Reshaping a minibinder for a DUF302 protein from Rhodobacterales

The target is a DUF302 domain-containing protein from Rhodobacterales, possibly just one domain of the full chain.

Target sequence: MAEHHGQHGGNGMMHDEMNMPMLNGKNTTQDEVDDLRALFTNHLDITRSVEMLPNGIRTVTETENAALRDALVSHVSVMITRVDAGDDPEIPIQSLMLTPIFEGGNTITTEINPTEMGVEVIQTSTDPKVVEALQKHANEVSDLAARGMDAVHEQMMSRSH

Starting binder, a helical protein of 77 residues: QEEKDKEEERIILAHLLLLKKMLKKAQKEKKITEDERRFIRILLRKIFKNPSKTEKLKKLKKEAKEIEKEIKKIKKQ

Co-folded model of the target and the binder:
């Protein structure tokens, strides 16, 4: 879709992108979708680092925007619980790497440490297939934070239909 | 509507479980940091954002209130 102008919201195409209907999963709540929309809409306010561990990942995701921080914390908390339960939200744009993560959730150990402006998450697994999925997904999320909806479109274009 | 209510209950449970983890850590260390206090306030705000629609939600929120009381007993610093 061609760029229209630099202002968020307020016209027809920007309204549709602001609503981001592709975030509505078959198994999600409105609060989850609202949190994701906030994160994508304000992705430029997010800073993120990823460290690859031999058996997992360590990520730090932060924002100076206090309202966005609420969405970040809520989203992280919910996704960790879904992974532990194997409870796939079935979001249309979600990474294919999430499938082995949800299937292997019982092998994942998750540590969450608050930081000044966000959260540190450490995830490790005893299953090499799950480790690979965690590591690839961590990079996908960093791309989403850096580029927002452009990354979504490229990731979806690279997937089978 | 019943499926959406169950998903909300899972979301609130997710926040509650993280609160419990943080309480356990704070009790072990006998202190709570400012970063942890801010994080806990965010979780509590999310848990109490909406009215309780179901008996399970009411029970979960009651449990969150008890955790909040226990956290307040822990010295700041």
């Amino acid at each position: 879709m061609a760029e229209h102008h630099g202002q968020h919201g307020g016209n027809g195409m920007m309204h549709d992108e602001m609503n981001m209907p592709m975030l509505n999963g078959k198994n999600t709540t409105q609060d989850e979708v609202d949190d994701l929309r906030a994160l994508f809409t304000n992705h430029l306010d997010i800073t993120r680092s990823v460290e690859m561990l031999p058996n997992g990942i360590r990520t730090v995701t932060e924002t100076e925007n206090a309202a966005l921080r609420d969405a970040l914390v809520s989203h992280v908390s919910v996704m960790i619980t879904r992974v532990d339960a194997g409870d796939d939200p079935e979001i249309p744009i979600q990474s294919l790497m999430l499938t082995p993560i949800f299937e292997g959730g019982n092998t994942i150990t998750t540590e969450i440490n608050p930081t000044e402006m966000g959260v540190e998450v450490i995830q490790t697994s005893t299953d090499p297939k799950v480790v690979e999925a965690l590591q690839k997904h961590a990079n996908e999320v960093s791309d989403l934070a850096a580029r927002g909806m452009d990354a979504v479109h490229e990731q979806m274009m690279s997937r089978s239909h | 509507q019943e499926e959406k209510d169950k998903e909300e209950e899972r979301i609130i449970l997710a926040h509650l479980l993280l609160l419990k983890k943080m309480l356990k850590k704070a009790q072990k260390e006998k202190k709570i940091t400012e970063d942890e206090r801010r994080f806990i306030r965010i979780l509590l705000r999310k848990i109490f954002k909406n009215p309780s629609k179901t008996e399970k939600l009411k029970k979960l929120k009651k449990e969150a209130k008890e955790i909040e009381k226990e956290i307040k007993k822990i010295k700041k610093q």

The site centres on the target helix running through Asp70, Val73, Ser74, Ser77, Val78 and Thr81. On one side lies the segment from Asn27 to Asp35, and on the other the strand and loop from Ile112 to Glu116. The binder lays its first two helices against this surface. All structures and changes in binding here are computational predictions, not measurements.

Each design is compared with the parent sequence, the best one up to that point. Mutated residues always belong to the binder, and the partners they touch belong to the target.

Design 1. The mutations are Lys4 to Met, Glu8 to Thr and Lys49 to Arg. The first two positions only graze target Thr28 and Thr29, while Lys49, in a loop, forms a salt bridge with Asp31. The design ranks worse and has no reliable docked arrangement. Arginine keeps the positive charge, and the contacts do not reveal which mutation is responsible.

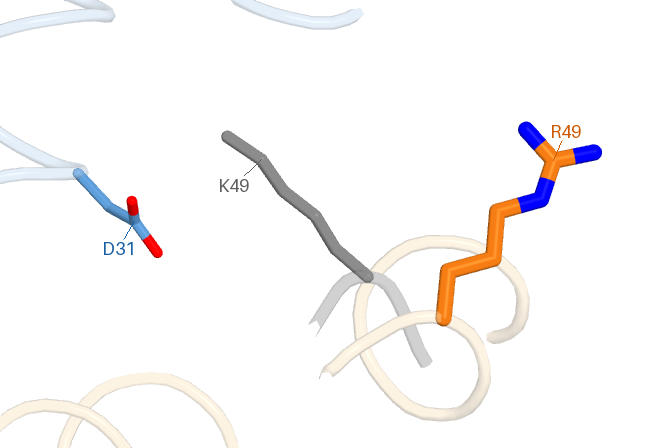
Binder Lys49 to Arg beside target Asp31, with the old side chain gray, the new one orange and the target blue. Throughout, dashed lines are the polar contacts of just the one model drawn; the text counts only contacts that most of the models share.

Design 2. Glu7 to Gln alters a first-helix residue that lies against target Asn27 and Thr28 and hydrogen bonds to the Thr28 backbone. This is predicted to boost binding. Gln7 hydrogen bonds to Asn27 instead, and binder Ile11 gains contact with Thr29. A neutral amide can donate as well as accept hydrogen bonds, and may sit more comfortably near this acidic region. The design becomes the parent sequence.

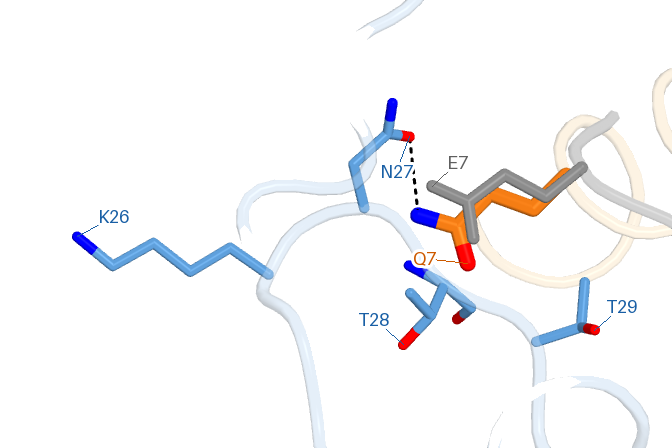
Binder Glu7 to Gln with target Lys26, Asn27, Thr28 and Thr29.

Design 3. Asp35 to Ser and Glu36 to Asp shorten neighbours on the second helix. Binder Asp35 rests on target Pro114, Thr115 and Glu116, hydrogen bonding to the Glu116 backbone, and Glu36 touches Pro114. The calculation disfavors the pair. Both replacements only brush the loop, probably for lack of reach, and binder Arg10 loses its hydrogen bond to Asn27.

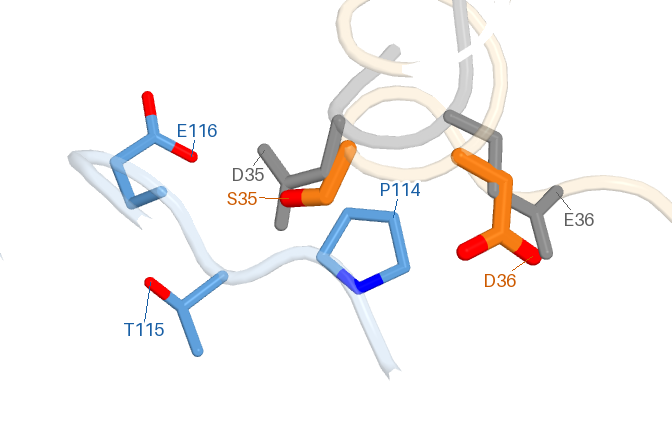
Binder Asp35 to Ser and Glu36 to Asp with target Pro114, Thr115 and Glu116.

Design 4. Arg10 to Thr, Ile11 to Lys and Lys46 to Tyr come together. Arg10 bonds to target Asn27 and Asp87, Ile11 contacts Thr29, Glu32 and Val78, and Lys46 lies on Asp70 and Ser74 while pairing with the target's Asp35. The design ranks far worse, with no dependable binding mode. Removing salt bridges and putting a charge beside Val78 could both contribute.

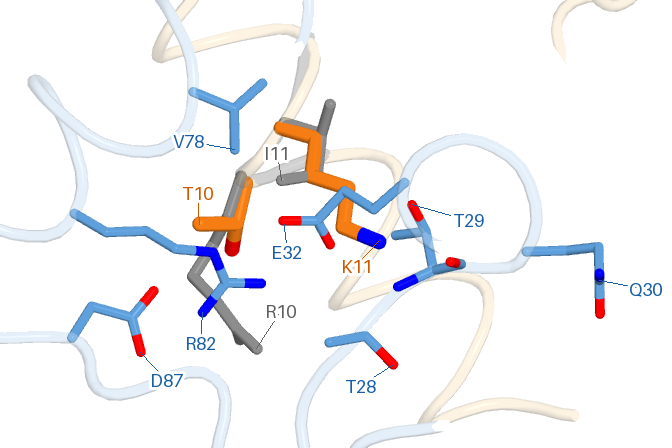
Binder Arg10 to Thr and Ile11 to Lys, overlaid on the parent's pose near target Thr29, Glu32, Val78 and Asp87.

Design 5. Asp35 to Thr changes the residue holding the target's Glu116 loop, and Ile42 to Gln changes one that sits on Asp70 and Val73. Together they are predicted to destabilize the complex severely, leaving the binder's placement uncertain. Threonine may miss the backbone hydrogen bond, and polar glutamine is a less natural partner for valine.

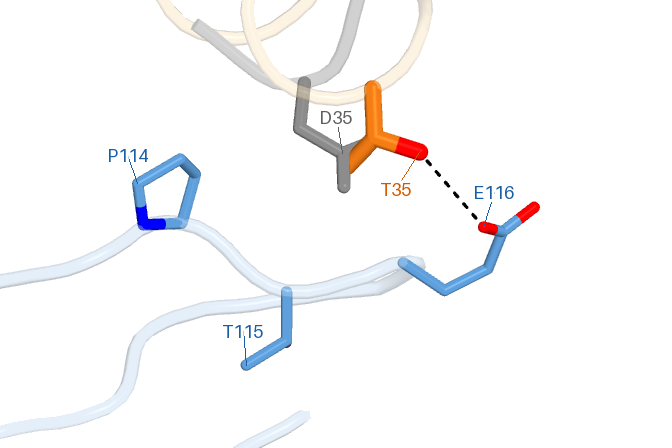
Binder Asp35 to Thr with target Pro114, Thr115 and Glu116.

Design 6. This combines Ala14 to Leu, Glu36 to Asp and Arg45 to Lys, at positions that meet target Thr81, Pro114 and Asp70, the last through a salt bridge. Predicted binding diminishes sharply, and no convincing complex emerges. The last two mutations conserve charge, so crowding by leucine against the target helix is a plausible, though unproven, cause.

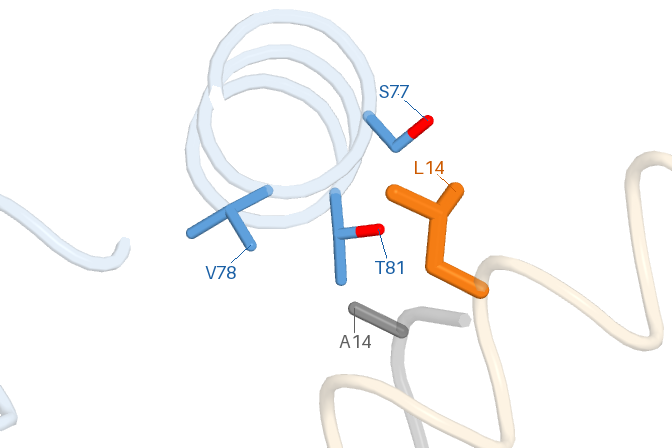
Binder Ala14 to Leu with target Ser77, Val78 and Thr81.

Design 7. Arg38 to His replaces a second-helix side chain that hydrogen bonds to the backbone of target Glu116. It ranks worse. His38 leans on Arg69 instead, and the hydrogen bond is gone. With no other mutation present, this suggests that arginine's long reach and donor groups matter here.

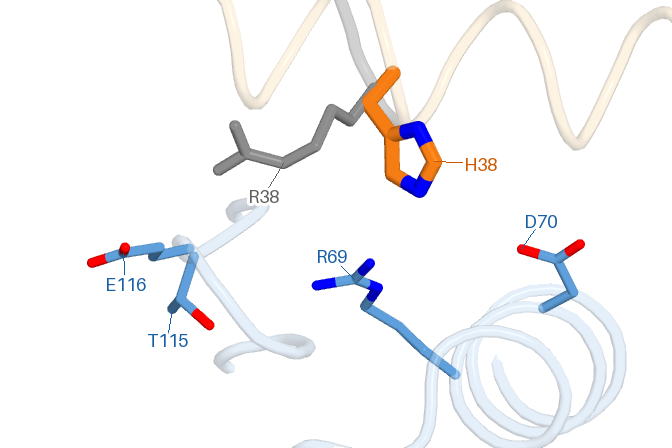
Binder Arg38 to His with target Arg69, Asp70, Thr115 and Glu116.

Design 8. The mutations are Leu17 to Phe, Arg38 to Glu and Asn50 to Asp. Leu17 has no lasting partner, Arg38 bonds to the target's Glu116 backbone, and Asn50 hydrogen bonds to Asp31. The combination is predicted to diminish binding. Phe17 just skims Thr81, Glu38 makes no persistent contact, and Asp50 puts negative charge beside Asp31. Trading hydrogen-bond donors for acids probably suits this acidic surface poorly.

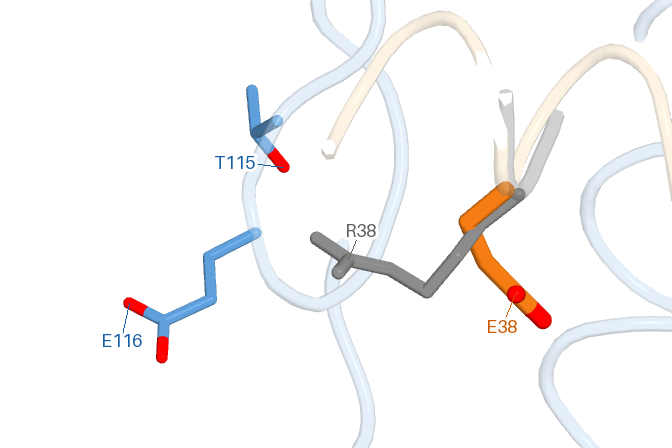
Binder Arg38 to Glu with target Thr115 and Glu116.

Design 9. Arg38 to Gln accompanies Lys46 to Tyr, changing the link to the target's Glu116 backbone and the salt bridge to its Asp35. The calculation strongly disfavors the design and cannot place it with confidence. Both positive charges are gone, and tyrosine may be too large beside Asp70 and Ser74, but these effects cannot be separated.

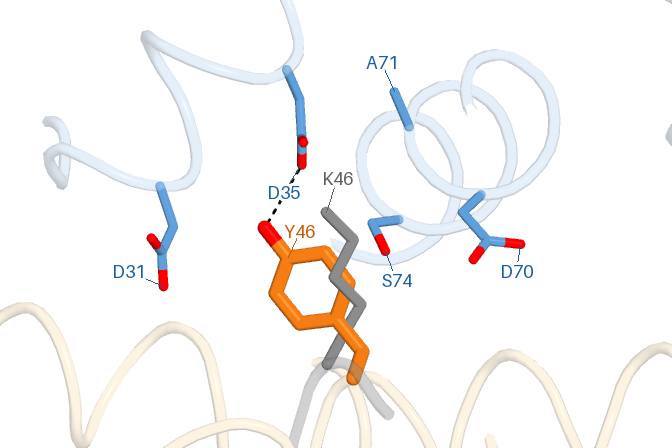
Binder Lys46 to Tyr with target Asp31, Asp35, Asp70 and Ser74.

Design 10. Here the mutations are Arg10 to Phe, Lys46 to His and Leu57 to Glu. Arg10 engages target Asn27 and Asp87, Lys46 engages target Asp35, Asp70 and Ser74, and Leu57, on the third helix, makes no regular target contact. The design is predicted to stabilize the complex and becomes the parent sequence.

Phe10 settles against Val78 and Arg82, His46 hydrogen bonds to the Asp70 backbone while still touching Ser74, and Glu57 stays clear of the target. Binder Gln7 now bonds to the Gln30 backbone, Ile11 exchanges Glu32 and Val78 for Asp31, and Glu8 comes near that same aspartate. Aromatic packing and the new hydrogen bonds may outweigh the lost salt bridges, though no single mutation can be credited.

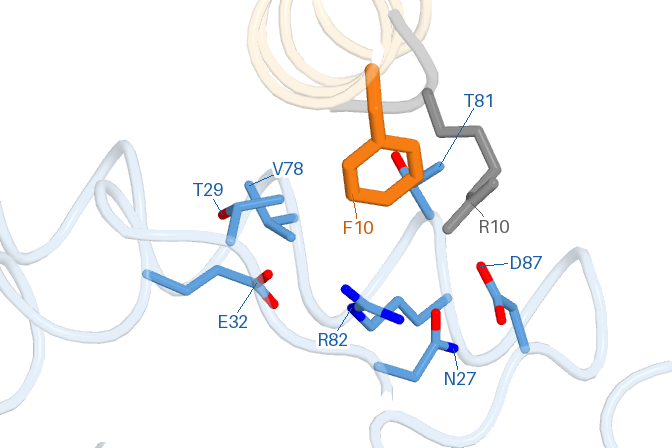
Binder Arg10 to Phe with target Asn27, Val78, Arg82 and Asp87.

Design 11. Leu17 to Gly removes a side chain that now grazes target Thr81, and Arg45 to Glu reverses the charge paired with Asp70. This design ranks worse. Gly17 loses the contact and Glu45 faces a like charge, although binder Lys21 gains a salt bridge to Asp84. Repulsion and glycine's tendency to loosen helices are both likely costs.

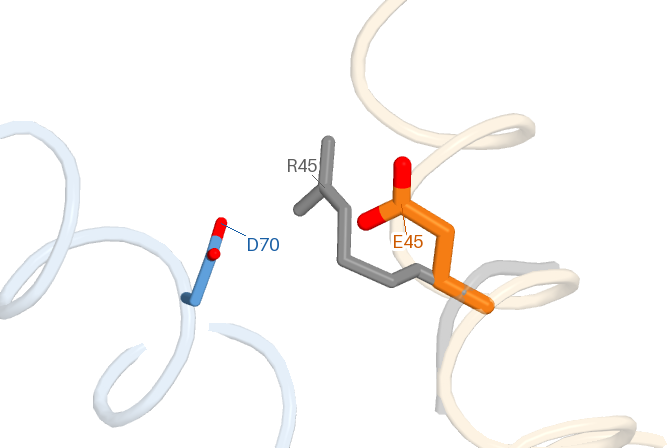
Binder Arg45 to Glu with target Asp70.

Design 12. Ala14 to Leu, Asp35 to Tyr and Ile42 to Arg each enlarge an interface residue. The originals rest, respectively, on target Val78 and Thr81, the Pro114 to Glu116 loop, and Asp70 and Val73. A large destabilization of the complex is predicted, with no trustworthy docking. These close contacts may leave little room for extra bulk.

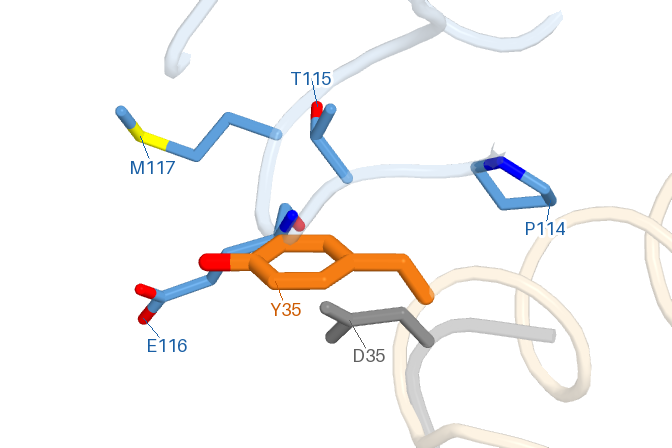
Binder Asp35 to Tyr, overlaid on the parent's pose near target Pro114, Thr115, Glu116 and Met117.

Design 13. Gln7 to Tyr, Ile11 to Thr and Arg38 to Trp are tested together. Gln7 and Ile11 both touch target Thr29, with Gln7 bonding to the Gln30 backbone and Ile11 reaching Asp31, while Arg38 bonds to the Glu116 backbone. The result ranks much worse, and its orientation is unresolved. Rigid rings probably struggle to reproduce the backbone hydrogen bonds made by flexible side chains.

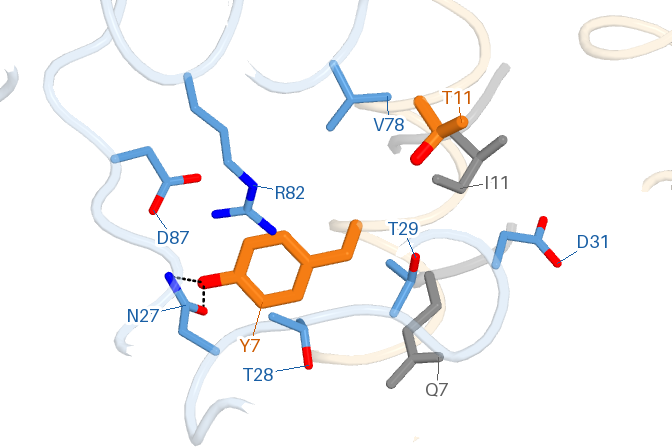
Binder Gln7 to Tyr and Ile11 to Thr with target Asn27, Thr28, Thr29 and Asp31.

Design 14. Glu8 to Tyr removes an acid close to target Asp31, and Ile11 to Leu reshapes the side chain lying on Thr29 and Asp31. The pair is disfavored by the calculation. Tyr8 finds no stable partner and Leu11 keeps only Asp31. Binder Phe10, Leu18 and Met22 gain contacts with Thr29, Ile80 and Ile112, respectively, so the contacts offer no clear explanation.

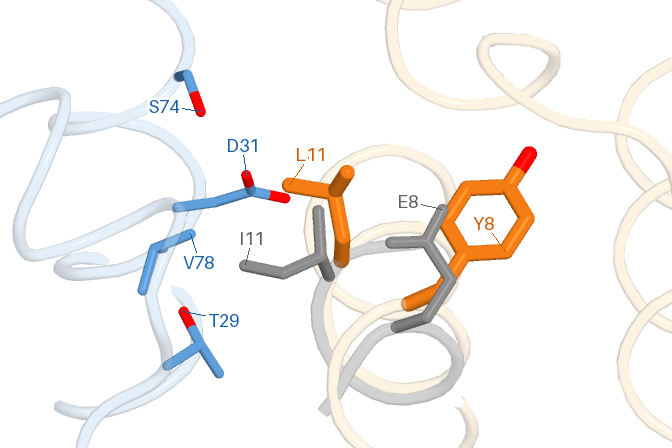
Binder Glu8 to Tyr and Ile11 to Leu with target Thr29, Asp31, Ser74 and Val78.

Design 15. Glu8 to Met, Ala14 to Leu and Leu17 to Ala all fall on the first helix. Glu8 is near target Asp31, Ala14 sits on Val78 and Thr81, and Leu17 brushes Thr81. The mutations are predicted to diminish binding greatly, and no credible complex forms. Leu14 again accompanies a steep drop, consistent with crowding, though it is never tested alone.

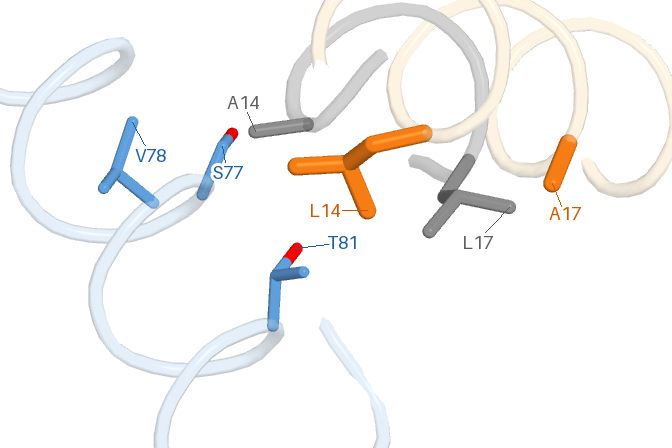
Binder Ala14 to Leu and Leu17 to Ala with target Ser77, Val78 and Thr81.

Design 16. Ile11 to Leu is paired with Leu18 to Ala. Ile11 touches target Thr29 and Asp31, and Leu18 spans Ser77 and Ile112. The calculation favors this design, which becomes the parent sequence.

Leu11 keeps both partners, while Ala18 touches only Ser77. Elsewhere on the binder, Phe10 gains Thr29, Lys21 pairs with Asp84 and Met22 reaches Ile112, although His46 loses its bond to the Asp70 backbone. The smaller residue at 18 may let the helix seat more closely, but neither mutation is isolated.

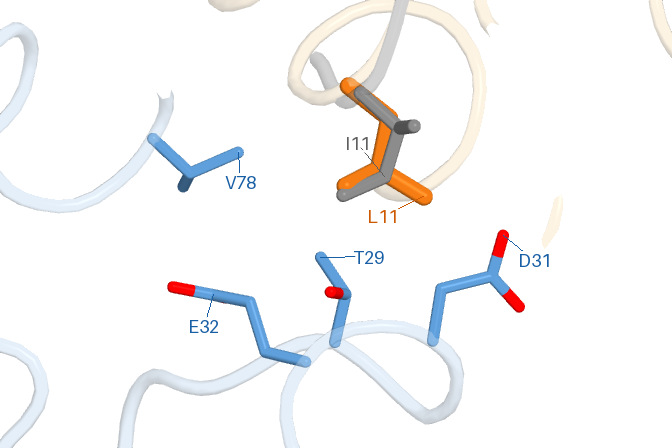
Binder Ile11 to Leu with target Thr29, Asp31, Glu32 and Val78.

Design 17. Phe10 to Tyr adds a hydroxyl to the ring lying on target Thr29, Val78 and Arg82, and Lys49 to His replaces the salt-bridge partner of Asp31. The design ranks far worse. Tyr10 keeps Arg82 and hydrogen bonds to Asp87 but leaves Thr29 and Val78. His49 has no consistent contact, and binder Met22 loses Ile112. The new hydrogen bond apparently cannot repay the lost packing and salt bridge.

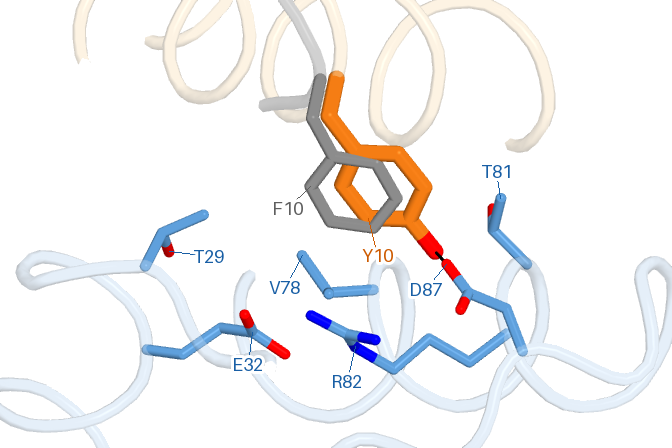
Binder Phe10 to Tyr with target Thr29, Val78, Arg82 and Asp87.

Design 18. Glu8 to Tyr is made alone, at the position whose charge lies near target Asp31. It is predicted to destabilize the complex substantially, and the binder has no well-defined placement. Removing an apparent repulsion therefore need not help. The contacts do not explain this, but glutamate may support the binder's own helix.

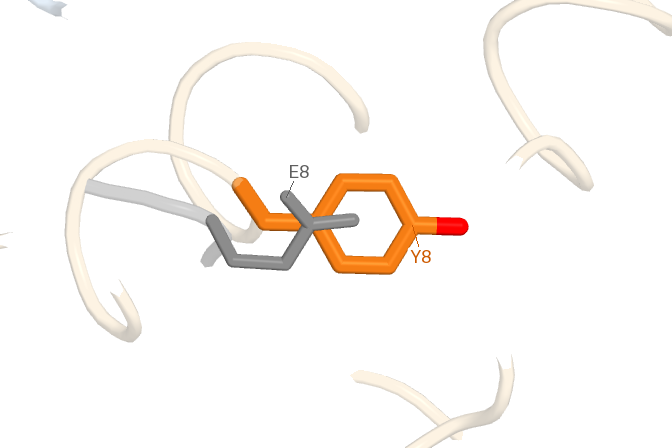
Binder Glu8 to Tyr, with no target residue near enough to draw.

Design 19. Phe10 to Lys comes with Lys25 to Phe. Phe10 rests on target Thr29, Val78 and Arg82, whereas Lys25 only skims Ile112 and Asn113. The calculation heavily disfavors the exchange and settles on no reliable arrangement. Loss of the ring's packing at position 10 is a likely contributor, although Phe25 could share the cost.

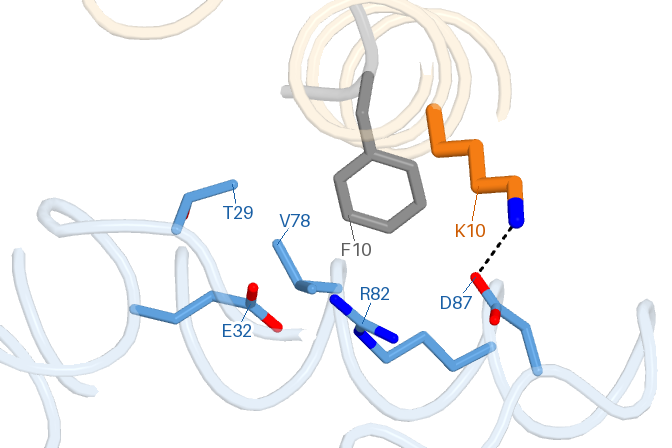
Binder Phe10 to Lys with target Thr29, Glu32, Val78, Arg82 and Asp87.

The best overall is design 16, which ranks far better than the start and has a confidently predicted interface. It carries Glu7 to Gln, Arg10 to Phe, Ile11 to Leu, Leu18 to Ala, Lys46 to His and Leu57 to Glu.

Final sequence: QEEKDKQEEFLILAHLLALKKMLKKAQKEKKITEDERRFIRILLRHIFKNPSKTEKEKKLKKEAKEIEKEIKKIKKQ

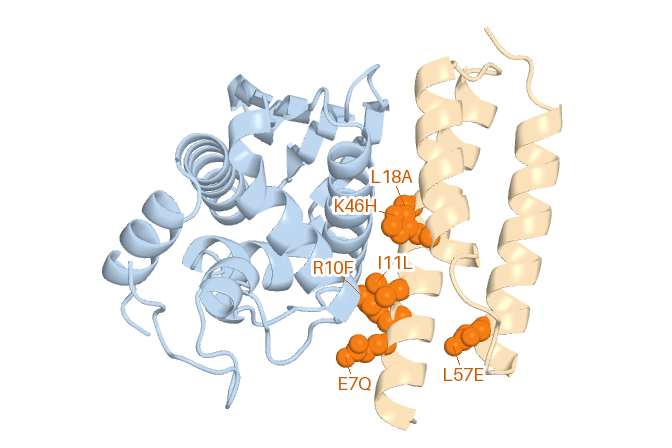
The final complex, with the target pale blue, the binder pale orange and side chains that differ from the start as orange spheres.

On the binder's first helix, the predictions favor neutral Gln7 by the target's Thr29 and Gln30, Phe10 over Val78 and Arg82, and an aliphatic residue at 11. Small alanines at 14 and 18 face the central target helix. Binder His15, Met22 and Phe39 are never varied, but they supply a hydrogen bond to Ser74 and nonpolar packing around Ile112 and Pro114.

On the second helix, the predictions favor Asp35 and Arg38 for bonding to the target's Glu116 backbone, Ile42 against Val73, and His46 beside Asp70 and Ser74. Positive binder residues at 21, 45 and 49 complement target Asp84, Asp70 and Asp31.

The calculations disfavor designs with bulk at binder position 14, tyrosine at 8 or 46, acids at 38, 45 or 50, or replacements for Phe10, Asp35 or Ile42. Most of these preferences come from combined mutations. The firmest, from single changes, are to use Gln7 over glutamate, keep Arg38 over histidine, and keep Glu8 over tyrosine.